The binder covered a long, mostly helical face of a SpoVT-AbrB domain-containing protein from Desulfitobacteriaceae, running from a hydrophobic patch to a region rich in arginine and lysine. All the structures and binding effects described here were predicted by computation, and none was measured.

Target sequence: METYRVKIGAEGEISLPLELRNLFGLAPGDTLDLCVDSEGKVFVRTAERSVEPLSDFFEDLIIGDLHSAGFTGDELKNRLLEQKLKLSTVLDRMAEEGYRAHKNFQSVKWRAIQSIKSLESMKSSPTPYQVVVTTRGIHDLAVLQAAELKEIPAVLSQLEEDPLGFKRLKGPYYETYRVSFRCGHKEYRVVYTIFAPENLVVVLTIGKRKAIFEKLNGIA

Starting minibinder, 90 residues: GLSEKLLEFMDAFADIVVESYVKELVEEVKREGHVDEEDIQDFADYQAFLMVHELGEFLPKGVDYDEVFDAYYEIVFELIKEKLKKELSK

The predicted pose of the binder on its target:
Amino acid sequence: METYRVKIGAEGEISLPLELRNLFGLAPGDTLDLCVDSEGKVFVRTAERSVEPLSDFFEDLIIGDLHSAGFTGDELKNRLLEQKLKLSTVLDRMAEEGYRAHKNFQSVKWRAIQSIKSLESMKSSPTPYQVVVTTRGIHDLAVLQAAELKEIPAVLSQLEEDPLGFKRLKGPYYETYRVSFRCGHKEYRVVYTIFAPENLVVVLTIGKRKAIFEKLNGIA
Amino acid sequence: GLSEKLLEFMDAFADIVVESYVKELVEEVKREGHVDEEDIQDFADYQAFLMVHELGEFLPKGVDYDEVFDAYYEIVFELIKEKLKKELSK
């Protein structure tokens, strides 16, 4: 966390440091909201990017659910407010989390290490890297159809030769990588991590593109 | 399918969530000369996962979560490509 100290001027004004203006892409004339959350935390956002008005989309749905549960009158009003605040908090967190890294990587890495110890890795390989598959990855292979399984040896061979030649998986699982293959009209991902000092690639999970983050969330 | 109101929410929310990422992509293109479309897919997949996983309890009862995933994925994916193309044409 970086802290920027600013002084309040005689008219109550503050000057945003240039570094913050560049970080948030702010230009002269842009409008900002100073927001205070329910915990007393003060933060800044552009008025156009507030998620709070978006919780109003759900208002009719929440009212309907509360009516179905038997709430009316002031009790319904109080519960509606509680649900809208909960929703706004969720929307704020989703907007903040969207692409930020550094979450739970140690948890993913420690689970991968545990899986390696239980599978006993092989060290003698003529390729630059040895590829091992976690217990979860083996389970994922077992549910693939024959057509998908035919693609796996080529993918693993690519990882044995150059696992750093593929891209990191965007999202909260920093230092995970992915390599893709297609089978028919469906896209699949092999998600792995690299233990560079050991020249070791550990396959964490394999699955359809759309299921990958759910699978990773279940590992972490 | 999905209601028009839910799709309108998805459009509005997507515009908020892609802002910082698009700025990052513009800088990447300036530095690298290109962007990997699979990175955009990853981002959109994660956003669609969050829509279902984090907002599922607020979505209409009986809604098809696979349809929600697919719709929001497409909205985010196409919006990023559109904004990136617009920013790079300046």

Binder helix 1 and the end of helix 2 lay against the hydrophobic patch, while the start of helix 2 and helix 3 faced the basic region. Each trial was built on, and compared with, the best design so far, called the incumbent.

Trial 1, p.Phe13Ile in helix 1, was strongly disfavored by the calculation. Phe13 had rested against target Leu54, Leu91 and Met94. With isoleucine, the binder could not be placed reliably, so its new contacts were unknown. A shorter, branched side chain probably could not fill the space the ring had occupied.

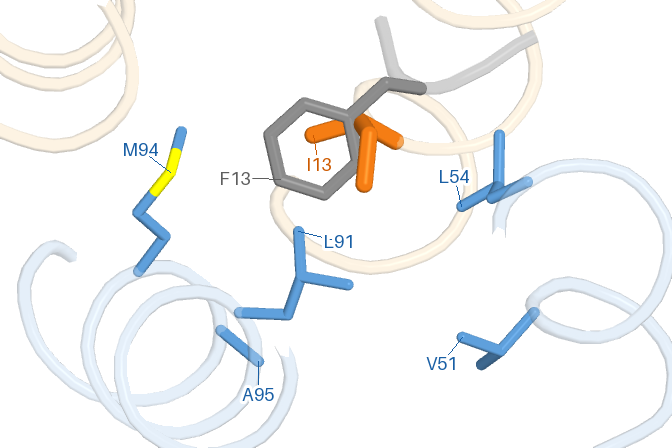
The p.Phe13Ile site with target Leu54, Leu91 and Met94, showing the old side chain in gray, the new one in orange and target residues in blue. In every panel, a dashed line is a polar contact in that particular model; a bond that most other predictions lack is treated as absent in the text.

Trial 2 made p.Asp45Phe in helix 2 and ranked lower. The aspartate had formed a salt bridge with target Arg209 and leaned on Phe213, whereas the phenylalanine only grazed target Thr176 and Leu204. The binder shifted, and its Glu38 lost a salt bridge to target Arg178. Removing an acid beside an arginine seemed the likeliest cost.

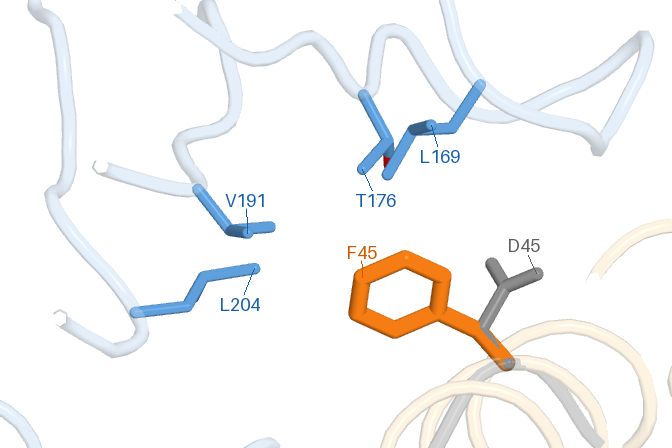
The p.Asp45Phe site with target Thr176 and Leu204, the old binder overlaid on the new pose.

In trial 3, p.Asp36Gln, in the loop before helix 2, was expected to hurt. Asp36 had touched target Lys167, but glutamine found no lasting partner. The binder moved, separating its Asp39 from target Lys170 and Arg178, and its Gln41 from target Arg189. The negative charge may have helped position this end against the basic surface.

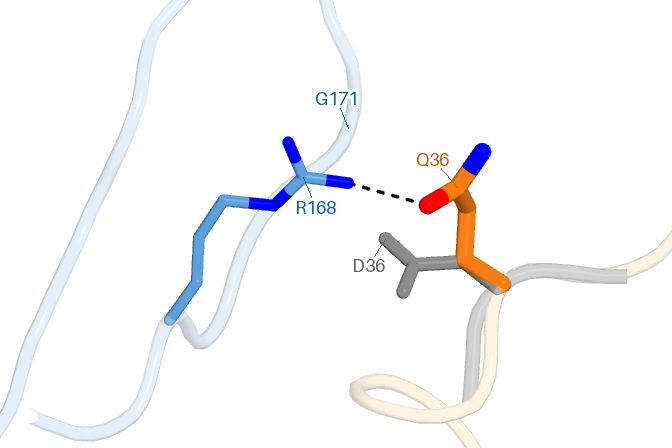
The p.Asp36Gln site with target Arg168 and Gly171, the old binder overlaid on the new pose.

Trial 4 introduced p.Ser20Arg in helix 1, and the design was predicted to bind more tightly. Serine had contacted target Tyr99; arginine kept that contact and added a salt bridge to target Glu96. Its length and charge plausibly explained the gain, although other contacts rearranged, and binder Glu54 lost its bridge to target Arg93. This design became the incumbent.

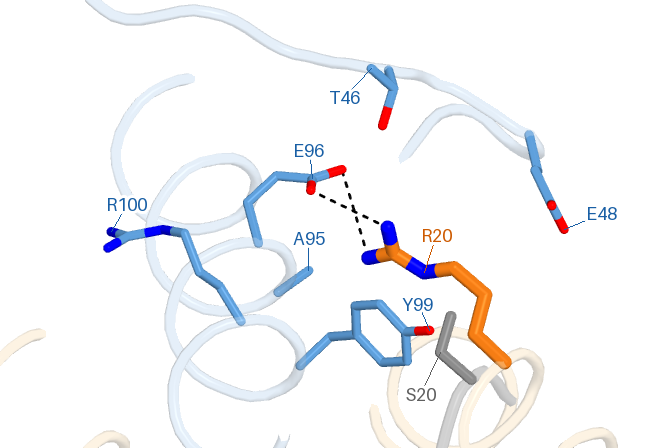
The p.Ser20Arg change beside target Glu96 and Tyr99.

Trial 5 combined p.Asp15Glu in helix 1 with p.Tyr46Phe in helix 2 and ranked far lower. Asp15 had held target Arg49 through a salt bridge and a backbone hydrogen bond, while the longer glutamate scarcely met it. Phe46 stayed against target Gly98, Ala101 and Phe213, but gave up Pro172 and the tyrosine's hydrogen bond to Glu97. Either change, or both, could have been responsible.

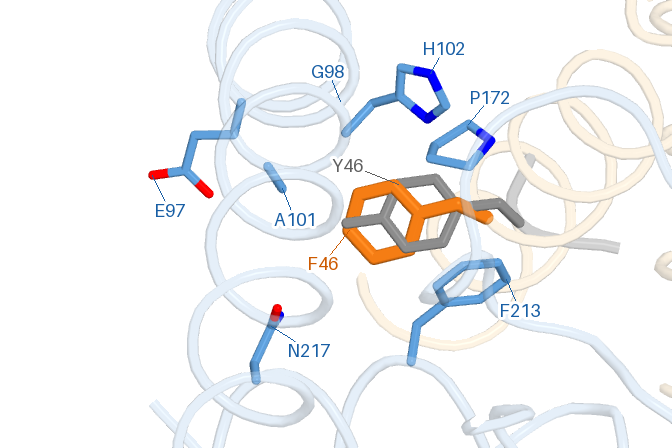
The p.Tyr46Phe change among target Glu97, Gly98, Ala101, Pro172 and Phe213.

With p.Glu24Tyr in helix 1, trial 6 was predicted to bind more weakly. Glu24 had hydrogen-bonded to target Tyr99 and His102 and paired with Lys103. Tyrosine made no persistent contact, suggesting that this cluster of hydrogen-bond donors suited a carboxylate better than a bulky neutral ring.

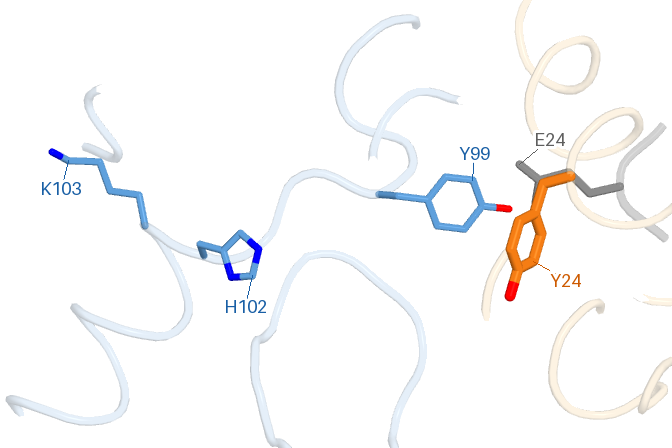
The p.Glu24Tyr site with target Tyr99, His102 and Lys103.

Trial 7 tested p.Tyr46His, which the calculation heavily disfavored. Histidine retained target Phe213 but lost the hydrogen bond to Glu97 and the packing against Gly98, Ala101 and Pro172. Binder Asp42 also lost its hydrogen bond to the backbone of target Lys170. The smaller, more polar ring apparently could not span the site as tyrosine had.

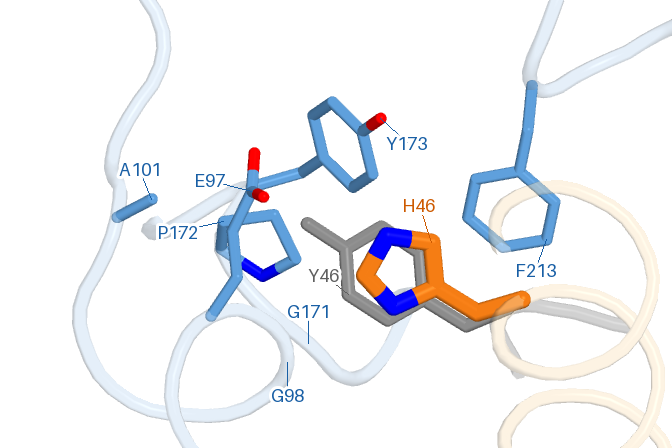
The p.Tyr46His change among target Glu97, Gly98, Pro172 and Phe213.

Trial 8 paired p.Tyr46Phe with its neighbor p.Gln47Glu and ranked lower. This time Phe46 preserved the tyrosine's packing and also reached target Tyr173, but it had no hydroxyl to offer Glu97. Gln47 had hydrogen-bonded to the backbone of target Gly98, which glutamate hardly touched. Both changes removed a hydrogen-bond donor, a plausible cost, though their shares could not be separated.

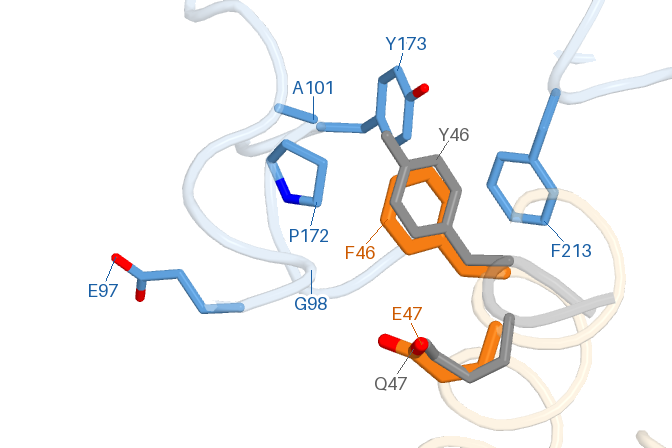
The p.Tyr46Phe and p.Gln47Glu changes with target Glu97, Gly98, Tyr173 and Phe213.

Trial 9, p.Leu6Met in helix 1, ranked about level with the incumbent. Methionine settled against target Phe58, which leucine had only brushed, but binder Asp15 lost its backbone hydrogen bond to target Arg49, and binder Glu19 its salt bridge there. Gains and losses may have canceled, and the change was not kept.

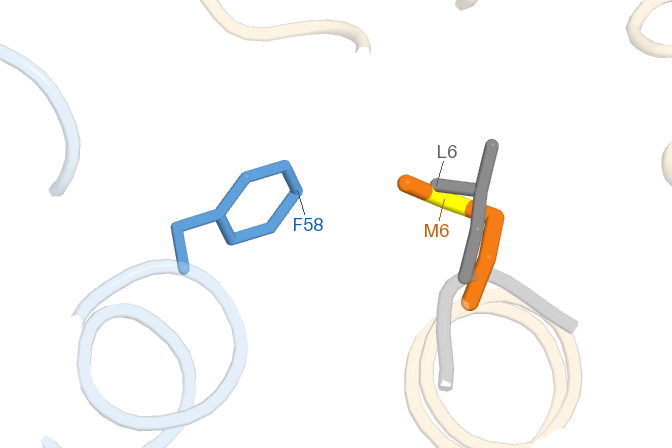
The p.Leu6Met change next to target Phe58.

In trial 10, p.Glu54Phe in helix 2 was expected to hurt. Glutamate had lain against target Met94, and the ring contacted both Met94 and Arg93. Farther away, binder Asp42 lost its hydrogen bond to the backbone of target Lys170. The added packing did not explain the result, though an acid may simply have been the better neighbor for Arg93.

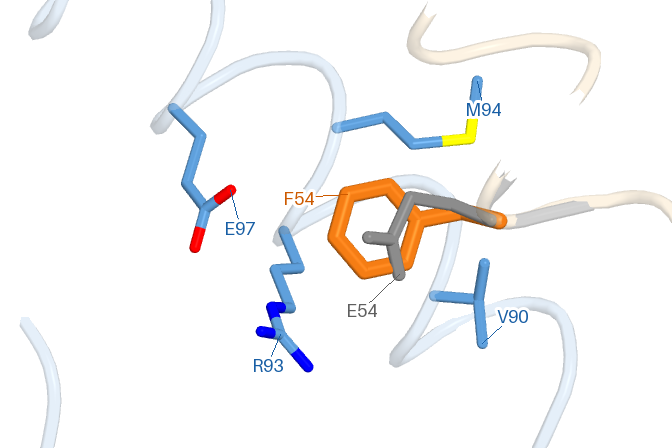
The p.Glu54Phe site with target Val90, Arg93, Met94 and Glu97.

Trial 11 repeated p.Asp45Phe, now alongside binder Arg20, and was again disfavored. In this incumbent, Asp45 had bridged to target Arg189 and Arg209. Phenylalanine held no stable contact, and the binder shifted once more. The same outcome in two backgrounds suggested that a large hydrophobic ring was a poor substitute for an acid between these arginines.

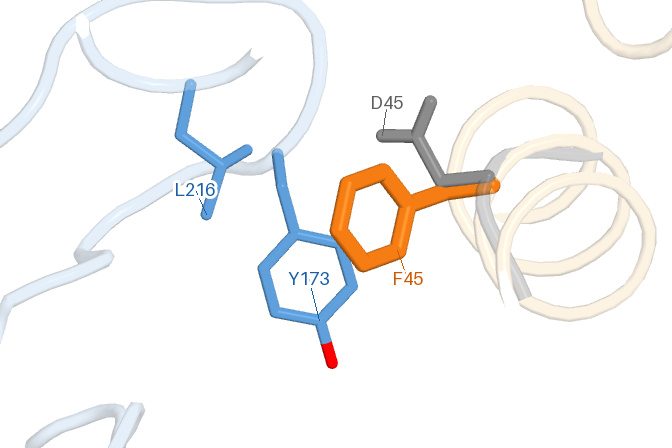
The p.Asp45Phe site with target Tyr173 and Leu216, the old binder overlaid on the new pose.

Trial 12 made p.His53Lys in helix 2 and ranked higher. Both side chains merely skimmed target Asn217, so local contacts did not account for it. Elsewhere, binder Asp39 and Glu54 regained salt bridges to target Arg178 and Arg93, respectively, while binder Asp45 lost its bridge to Arg189. The benefit may have been indirect. Lys53 joined Arg20 in the incumbent.

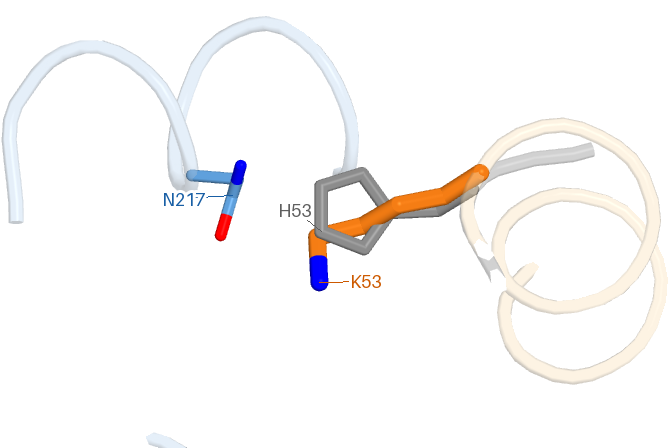
The p.His53Lys change near target Asn217.

Trial 13 brought p.Tyr65Phe and p.Phe69Tyr into helix 3, and the calculation favored the pair. Position 65 made no sustained contact with the target before or after. Tyr69 lay against target Lys210, as phenylalanine had, and added a hydrogen bond to its backbone. That bond offered a reasonable explanation, but neither change was tested alone. Both were carried forward.

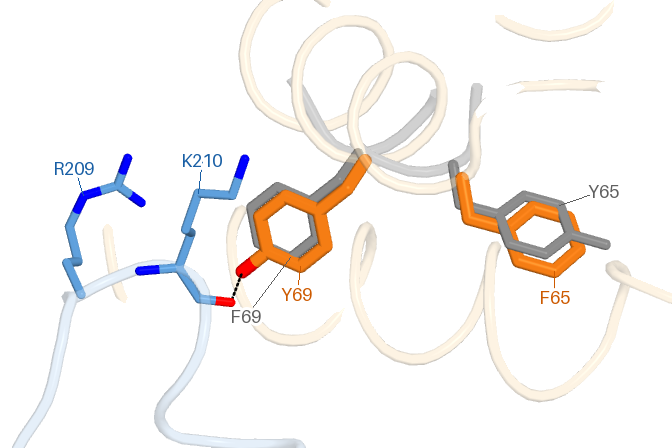
The p.Phe69Tyr and p.Tyr65Phe changes with target Arg209 and Lys210.

With p.Phe9Glu in helix 1, trial 14 was predicted to bind much more weakly. Phe9 had nestled among target Leu54, Phe57, Phe58 and Leu91; glutamate kept only Phe57. Binder Phe13 also came away from target Val51 and Leu54. A charged group in this oily pocket probably paid a desolvation penalty on top of the lost packing.

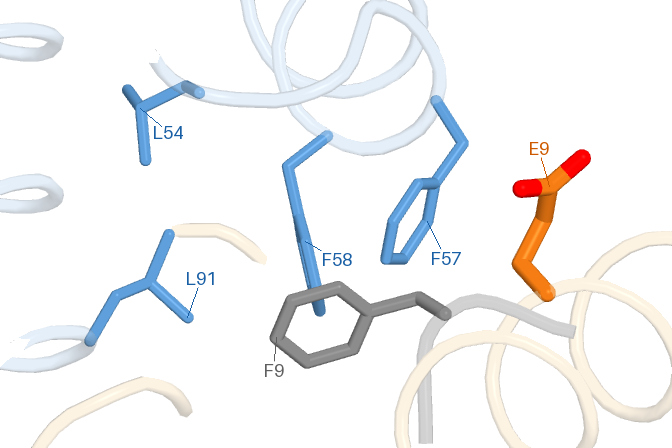
The p.Phe9Glu change among target Leu54, Phe57, Phe58 and Leu91.

Trial 15 combined p.Arg20Trp and p.Asp45Asn and ranked far lower. Tryptophan stayed on target Tyr99 but lost Thr46 and the salt bridge to Glu96. Asparagine remained against target Arg209 and Phe213, trading the salt bridge for a hydrogen bond to the Arg209 backbone. Each change removed a charge pair, which probably mattered, although their individual costs remained unknown.

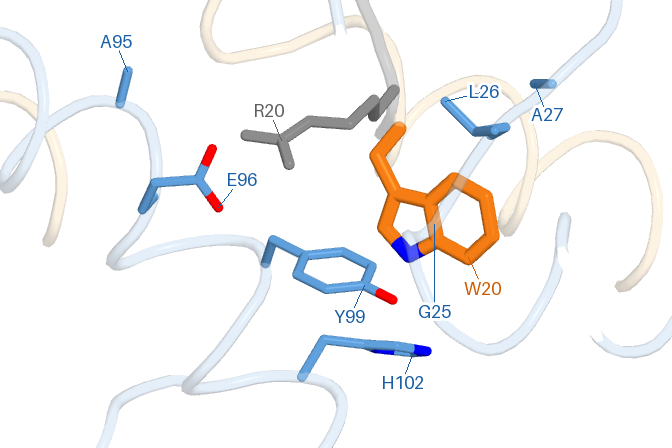
The p.Arg20Trp site with target Glu96, Tyr99 and His102.

In trial 16, p.Lys23Arg in helix 1 and p.Asp39Gln in helix 2 were together expected to hurt considerably. Lys23 had had no regular partner, while arginine reached target Asp30 and the backbone of Gly25. Gln39 still touched target Lys170 but lost the salt bridge to Arg178. Nearby, binder Glu38 and Gln41 lost hydrogen bonds to target Ser180 and Glu187. Damage to that network may have outweighed the new contacts, though neither change was isolated.

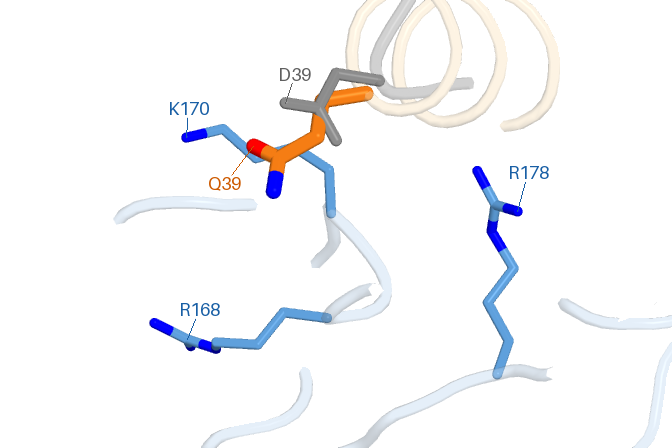
The p.Asp39Gln site with target Arg168, Lys170 and Arg178.

The best design overall was the incumbent from trial 13, carrying p.Ser20Arg, p.His53Lys, p.Tyr65Phe and p.Phe69Tyr. It ranked far higher than the starting design, and its interface was predicted with confidence.

Final sequence: GLSEKLLEFMDAFADIVVERYVKELVEEVKREGHVDEEDIQDFADYQAFLMVKELGEFLPKGVDFDEVYDAYYEIVFELIKEKLKKELSK

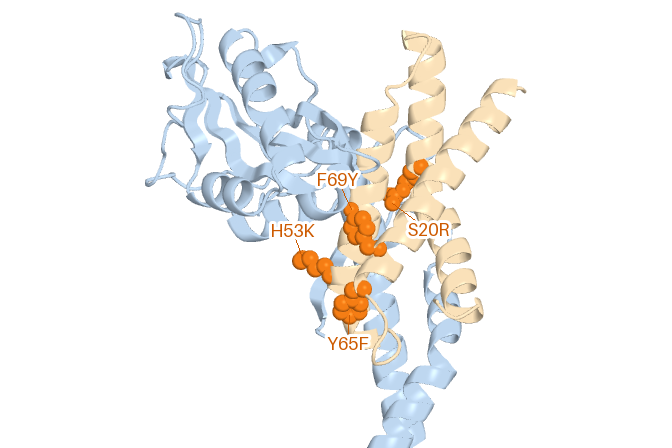
The whole final complex, with the target in pale blue, the binder in pale orange and side chains that differ from the start as orange spheres.

Against this target, the predictions favored large hydrophobic rings at binder positions 9 and 13, seated on the patch around target Leu54 and Leu91. At position 46 they favored tyrosine, which packed between target Gly98, Pro172 and Phe213 while hydrogen-bonding to Glu97. Phenylalanine was tried there only with other changes, so the value of the hydroxyl remained an inference.

Around those anchors, they favored matched charges: binder Arg20 facing target Glu96, binder Glu24 facing target Lys103, binder Glu54 near target Arg93, and acids at binder positions 36, 45 and probably 39 along the surface formed by target Lys167, Arg178 and Arg209. Binder Lys53 and the Phe65 and Tyr69 pair were also preferred, for less certain reasons.

The changes to avoid, by the same predictions, were shrinking an aromatic anchor, putting a charge into the hydrophobic patch, and replacing interface acids with rings or neutral amides. A new contact at the changed residue was not enough by itself to make a design rank higher.